The starting design is a nanobody (VHH) modelled against a KTSC domain-containing protein from Hyphomicrobiales, where it lies across a set of strands and the neighbouring N-terminal segment. Every structure and outcome here is a computed prediction, with no binding measurement behind it.

Target sequence: MSIPDRELETSPLGGAITRDGQTVTVHIYRFAYTEDEWTLEVVGIDRSHIVWDETFESDLDAYEAFERAVAKDGIRSLTEDAPAGH

Starting design: QVQLVESGGGLVQPGGSLRLSCAASGFNFRSGIMNWVRQPPGKGLEWVSGILPGGSRSTYADSVEGRFTIIRDNDKKMVYLQMTSLKTEDTAVYYCAREEIGPGSGRSSGIEVEGQGTQVTVSS

Computed backbone of the complex, before any changes:
Amino acid sequence: MSIPDRELETSPLGGAITRDGQTVTVHIYRFAYTEDEWTLEVVGIDRSHIVWDETFESDLDAYEAFERAVAKDGIRSLTEDAPAGH
Amino acid sequence: QVQLVESGGGLVQPGGSLRLSCAASGFNFRSGIMNWVRQPPGKGLEWVSGILPGGSRSTYADSVEGRFTIIRDNDKKMVYLQMTSLKTEDTAVYYCAREEIGPGSGRSSGIEVEGQGTQVTVSS
Repeated sequence: MSIPDRELETSPLGGAITRDGQTVTVHIYRFAYTEDEWTLEVVGIDRSHIVWDETFESDLDAYEAFERAVAKDGIRSLTEDAPAGH
Repeated sequence: QVQLVESGGGLVQPGGSLRLSCAASGFNFRSGIMNWVRQPPGKGLEWVSGILPGGSRSTYADSVEGRFTIIRDNDKKMVYLQMTSLKTEDTAVYYCAREEIGPGSGRSSGIEVEGQGTQVTVSS
């Protein structure tokens, strides 16, 4: 049973992102009509959902956190066993 | 298989308080958006509150804002609804429900009710 009565705002900075021949899906979102900080969630190469413990003042900050994680540990590190909260 | 088990309901007088609990299993709890919805007698389902993954961002229906607090414990896979200043209008079966972000667009997949619910009755 579905109850659609609340909206999410999603950032266009997210989406399917390919690095080193591997594709992950980046979700950057918050509740719509708020000034809340943004949540960063990535569906990794093992299809696990990796959620950062921290939130971000801007969607660009969230995207940059994803890029830093990839730069530091590589895109293949985005798996269920990887530490969250970079 | 997904399981959501609600508990903590009961009979209270107006102005009273209750804390509802939801135990989750069978899915990746850390990533799911969690919600409370309720069904008043003879009416359809009504959304009450939601909380994003990470546990720090929540929102409420206008009718419960300032009276209810949604709480999420990812380590214990629990969601709670702390209810205060209860009114007769809060009488309903309360369900916790999960909600996923769609893979391609980041859009919600809709709120899914899975459990039996817990009855809250607010009456003099």

Residues are numbered sequentially along each chain, not by an antibody scheme. In the binder's CDR2, Leu52 rests on target Tyr29, Arg30 and Phe31, Pro53 on target Tyr29 and Val51, and Arg57 pairs with target Glu37. Binder Asn35, Trp47, Thr59 and Glu99 gather around target Arg6, while binder Leu45 meets target Met1 and Ile3. Each mutant is built on, and compared with, the working design, meaning the best so far.

Gly106Arg ranks worse than the starting design and is set aside. The glycine only grazes target Thr10 and His27, and the mutant cannot be placed reliably. CDR3 may need a small or flexible residue here, but the contacts do not settle it.

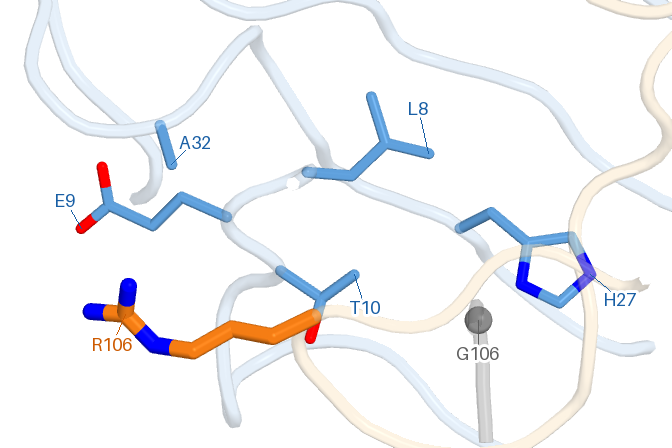
Gly106Arg laid onto the earlier pose, with the old residue gray, the new one orange, and target Leu8, Thr10 and His27 blue. Only one of the repeated predictions is pictured each time, with dashes for its possible hydrogen bonds; the text follows the consensus of the predictions, so the two can differ.

Ile111Ser with Glu112Leu is predicted to impair binding. Both original residues brush the target's N-terminus around Met1 and Ser2. No dependable pose emerges for the mutant, and neither mutation can be blamed alone.

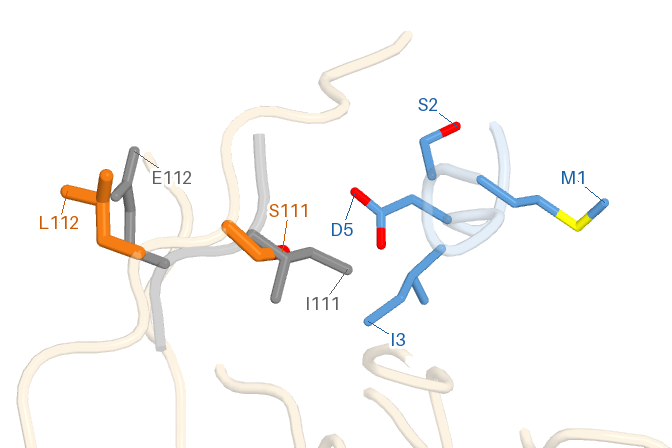
Ile111Ser and Glu112Leu beside target Met1, Ser2, Ile3 and Asp5.

Ser56Gly ranks better and becomes the working design. The serine has no consistent partner, whereas the glycine lightly contacts target Thr39 and Thr55. Glycine lacks a side chain and allows more backbone conformations, which may let CDR2 settle closer. The gain comes even though binder Asn35 loses its hydrogen bond to target Arg6.

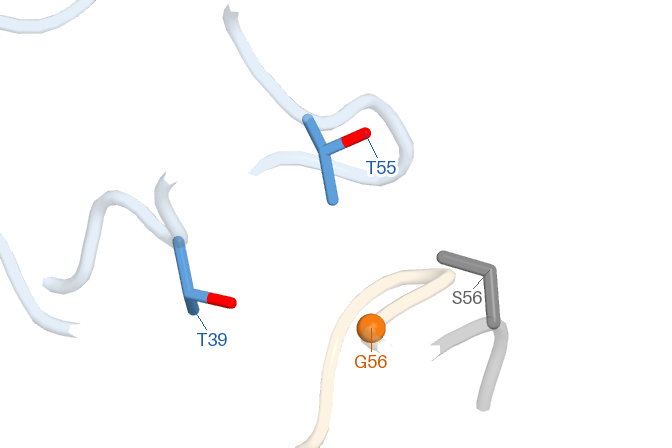
Ser56Gly near target Thr39 and Thr55.

Pro53Ser is expected to reduce affinity. The proline ring lies against target Tyr29 and Val51, while serine keeps only a faint contact with the valine. A small polar group probably covers this hydrophobic patch less well, and it also gives up proline's restraint on the loop.

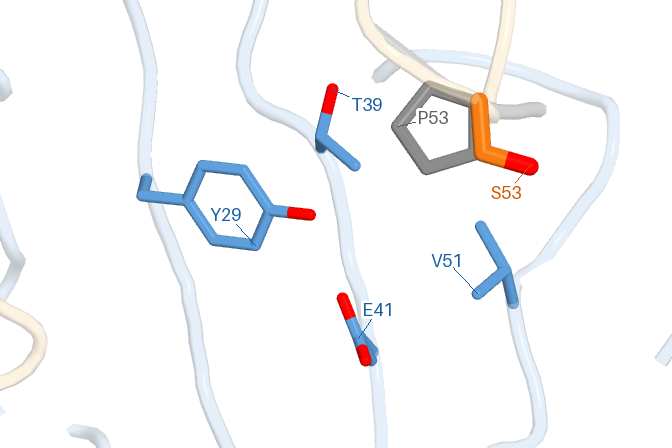
Pro53Ser with target Tyr29, Thr39, Glu41 and Val51.

Gly55Ser with Ser105Arg leaves the ranking about level, so the working design stays. Before and after, position 55 skims target Asp53 and Thr55, and position 105 skims target Thr10, suggesting that both are peripheral. A new contact between binder Ile33 and target Tyr29 brings no evident benefit.

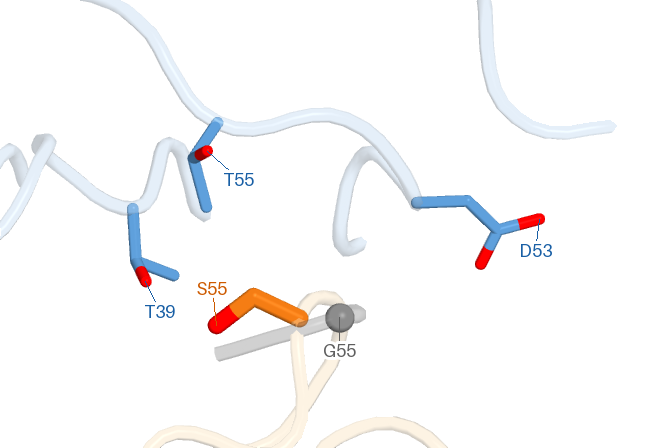
Gly55Ser next to target Thr39, Asp53 and Thr55.

With Ile111Phe, predicted binding is essentially unchanged, and the mutation is not kept. In the working design, the isoleucine sits against target Met1 and Ile3, and phenylalanine retains only the latter. Elsewhere, binder Ile33 reaches target Tyr29 and binder Asn35 regains its hydrogen bond to target Arg6, so losses and gains may cancel.

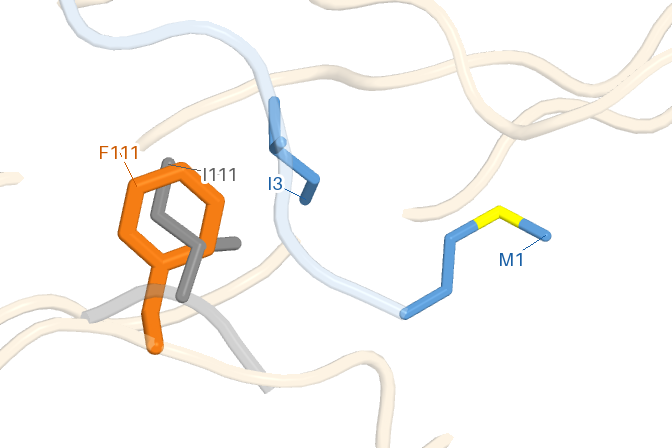
Ile111Phe beside target Met1 and Ile3.

The mutant combining Ser31Asp and Gly50Pro ranks far lower and has no trustworthy pose. In the working design, binder Ser31 hydrogen-bonds to target Glu41 and His49, and binder Gly50 just reaches target Phe31. Aspartate could repel the glutamate, and proline could distort the strand leading into CDR2, but the two effects cannot be separated.

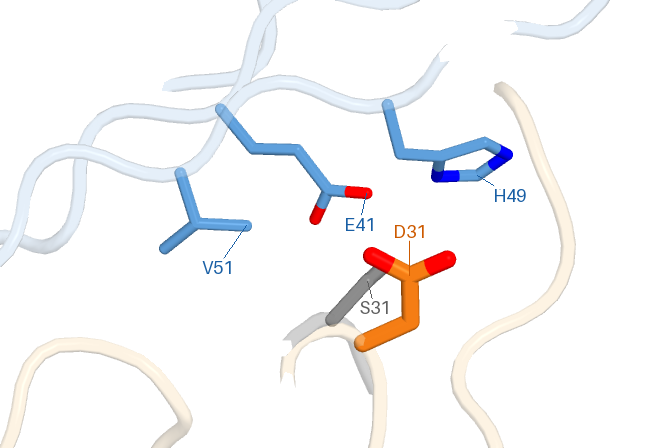
Ser31Asp with target Glu41, His49 and Val51.

Pro53Asp is predicted to diminish binding sharply. Where proline fits against target Tyr29 and Val51, the mutant yields no reliable arrangement. A likely reason is the cost of burying a carboxylate on a hydrophobic patch, with the target's acidic Glu41 and Asp53 nearby.

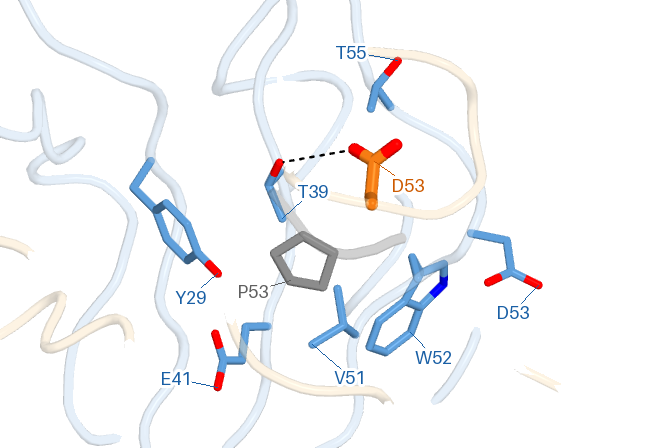
Pro53Asp among target Tyr29, Glu41, Val51 and Asp53.

Pro53Thr ranks lower than the working design. Threonine holds on to target Val51 but loses target Tyr29. Its methyl group seems to replace only part of the nonpolar surface that the ring supplies.

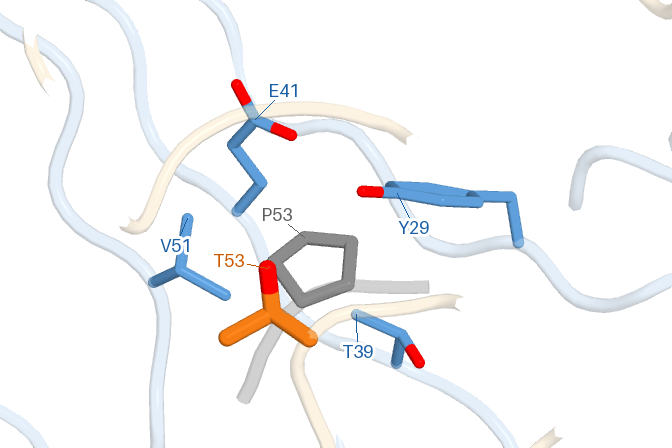
Pro53Thr near target Tyr29, Thr39, Glu41 and Val51.

Arg57Ser with Gly102Asp is predicted to boost binding greatly, and both mutations enter the working design. Arginine leans on target Asp36 and forms a salt bridge with target Glu37. Serine gives up that bridge, but nestles against target Arg30 and Asp36 and hydrogen-bonds to both that aspartate and the backbone of target Phe31. Position 102 loses its slight contact with target His27 and finds no steady replacement.

Elsewhere, binder Asn35 recovers its bond to target Arg6, binder Val37 meets target Met1, and binder Leu52 reaches target Leu8, while binder Ile101 leaves target His27 and Tyr29. The contacts suggest that a short hydroxyl side chain lets CDR2 fit more closely, although neither mutation is tested alone.

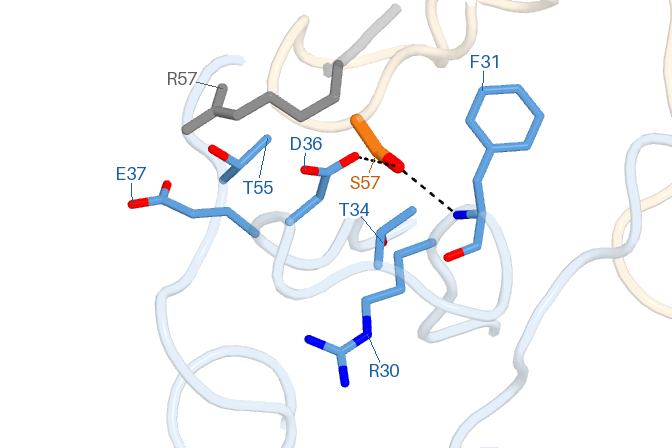
Arg57Ser with target Arg30, Phe31, Asp36 and Glu37.

For Pro53Phe, the prediction is impaired binding. Phenylalanine still contacts target Val51, but the backbone hydrogen bond that the proline now makes to target Thr39 disappears. Binder Arg30 also loses its salt bridge with target Asp53, and binder Leu52 leaves target Leu8. Hydrophobicity alone appears insufficient here, and proline's compact shape probably matters.

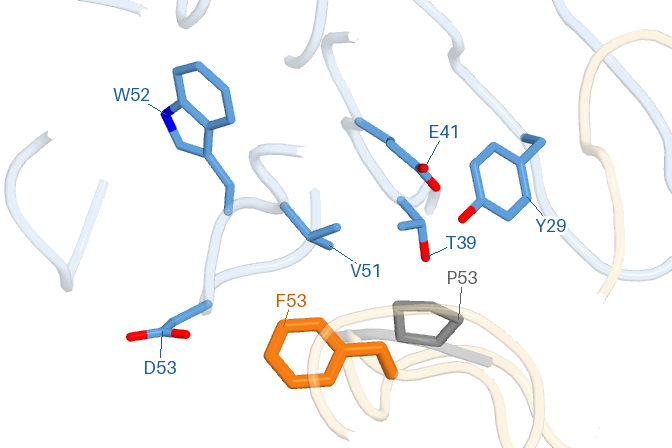
Pro53Phe among target Tyr29, Thr39, Val51 and Asp53.

Gly56Arg together with Glu99His ranks far worse, and the binder shifts on the target. Arginine lies against target Thr55, where glycine only brushes target Asp36, Glu37 and Thr55. Histidine trades the salt bridge to target Arg6 for a marginal contact with target Asp5. Binder Ser31 and Ile33 gain contacts, while binder Asn35, Val37 and Leu52 lose some. Crowding at position 56, the missing charge pair, or both could be responsible.

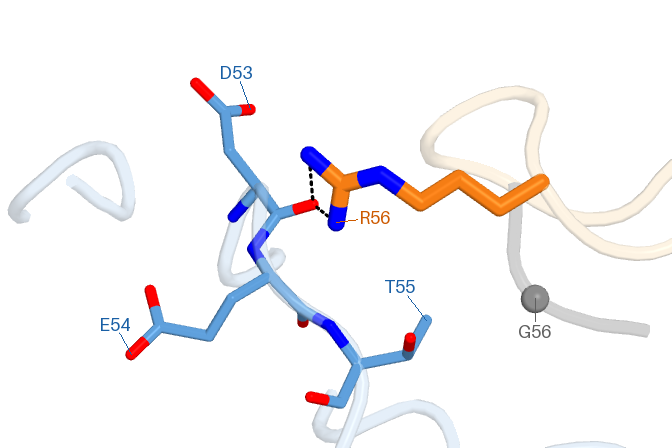
Gly56Arg beside target Asp53, Glu54 and Thr55.

Ser57Tyr is expected to reduce affinity substantially. Tyrosine lies along target Asp36, Glu37 and Thr55 but lacks serine's hydrogen bonds to target Phe31 and Asp36. Binder Leu52 also loses target Leu8 and Tyr29, and binder Trp47 loses target Pro4. The ring presumably carries the hydroxyl too far out and props the interface open, which supports a need for a small residue here.

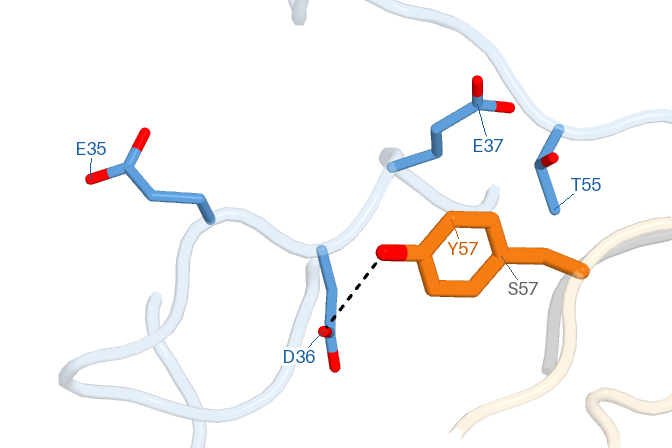
Ser57Tyr, with the old binder laid onto the new pose, near target Glu35, Asp36, Glu37 and Thr55.

Ser108Phe is predicted to improve binding and is carried forward. Serine makes no lasting contact, whereas phenylalanine settles against target Arg6, Leu8 and Phe31. An aromatic ring suits this surface, since it can cover the nonpolar side chains and lie alongside the arginine. Binder Arg30 adds close contact with target Asp53, and binder Asn35 again loses its bond to target Arg6.

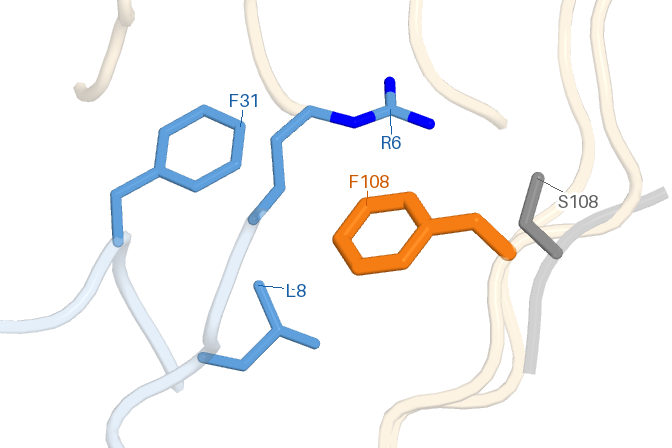
Ser108Phe with target Arg6, Leu8 and Phe31.

Leu52Phe ranks much lower. Leucine spans target Leu8, Tyr29, Arg30 and Phe31, but phenylalanine reaches only the last of these. Binder Ser57 also loses its contact with target Arg30 and its bond to target Phe31, and the backbone of binder Ser58 lets go of target Asp36. The larger, flat ring apparently fits poorly and displaces the loop around it.

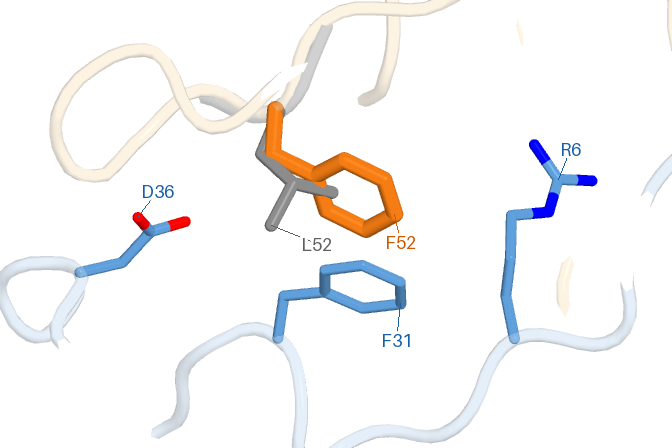
Leu52Phe, with the old binder laid onto the new pose, beside target Arg6, Phe31 and Asp36.

Arg30Glu with Ile33Met makes little difference to the ranking and is not adopted. The binder's arginine contacts target Ala84 and forms a salt bridge with target Asp53, whereas glutamate merely grazes target Val51. Methionine rests on target Arg6 and Phe31, where isoleucine scarcely reaches the latter. A loss at one position may offset a gain at the other, or both may matter little.

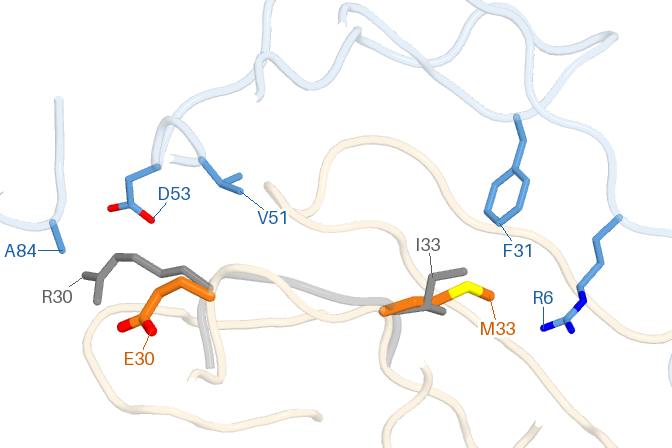
Arg30Glu and Ile33Met with target Arg6, Phe31, Val51, Asp53 and Ala84.

Glu99Asp is predicted to diminish binding severely. Both acids form a salt bridge with target Arg6, but in the mutant binder Phe108 loses contact with target Phe31. The shorter side chain may hold the arginine differently and disturb the neighbouring packing, though the contacts do not fully explain so large a drop.

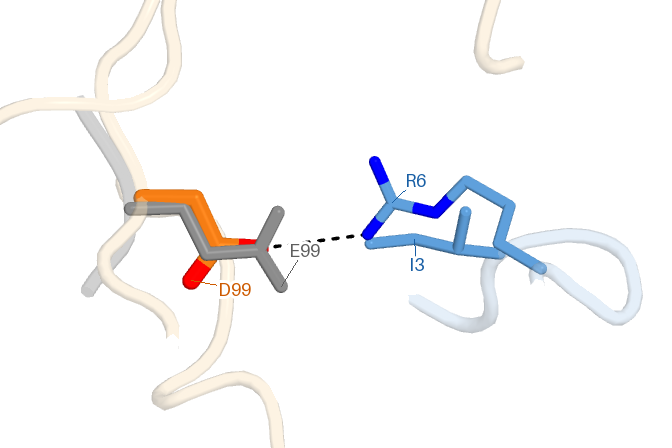
Glu99Asp near target Ile3 and Arg6.

The best design overall carries Ser56Gly, Arg57Ser, Gly102Asp and Ser108Phe. It ranks far higher than the starting design, and its interface is predicted with confidence.

Final design: QVQLVESGGGLVQPGGSLRLSCAASGFNFRSGIMNWVRQPPGKGLEWVSGILPGGGSSTYADSVEGRFTIIRDNDKKMVYLQMTSLKTEDTAVYYCAREEIDPGSGRFSGIEVEGQGTQVTVSS

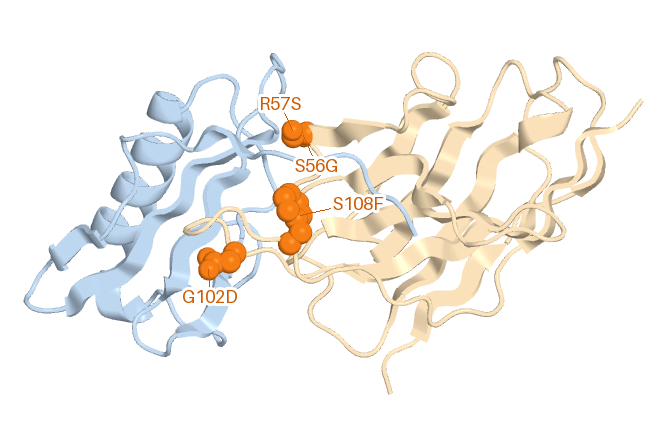
The final complex, with the target pale blue, the binder pale orange, and side chains that differ from the start as orange spheres.

Against this target, the predictions favor a compact, closely fitting CDR2. Binder position 52 prefers leucine to phenylalanine for spanning target Leu8 and Tyr29 through Phe31. Position 53 prefers proline, beside target Thr39 and Val51, to every replacement tried. Glycine at 56 and serine at 57 accompany a network of hydrogen bonds from binder residues 56 to 58 to target Phe31, Asp36 and Glu37, much of it involving backbone atoms.

Around target Arg6, the predictions favor the full reach of glutamate at binder position 99 and an aromatic ring at 108 that also covers target Leu8 and Phe31. The hydrogen bond from binder Asn35 appears dispensable. Nonpolar binder residues Val37, Leu45, Trp47 and Ile111 hold the target's N-terminal segment, and binder Ile101 and Pro103 cover target Tyr29, although of these only position 111 is probed.

The clearest things to avoid are aromatic bulk at 52 or 57, replacing the proline at 53, especially with aspartate, and shortening the acid at 99. Arginine at 106 is also disfavored. The warnings against Ser31Asp, Gly50Pro, Gly56Arg, Glu99His, Ile111Ser and Glu112Leu are less certain, because each appears only in a double mutant.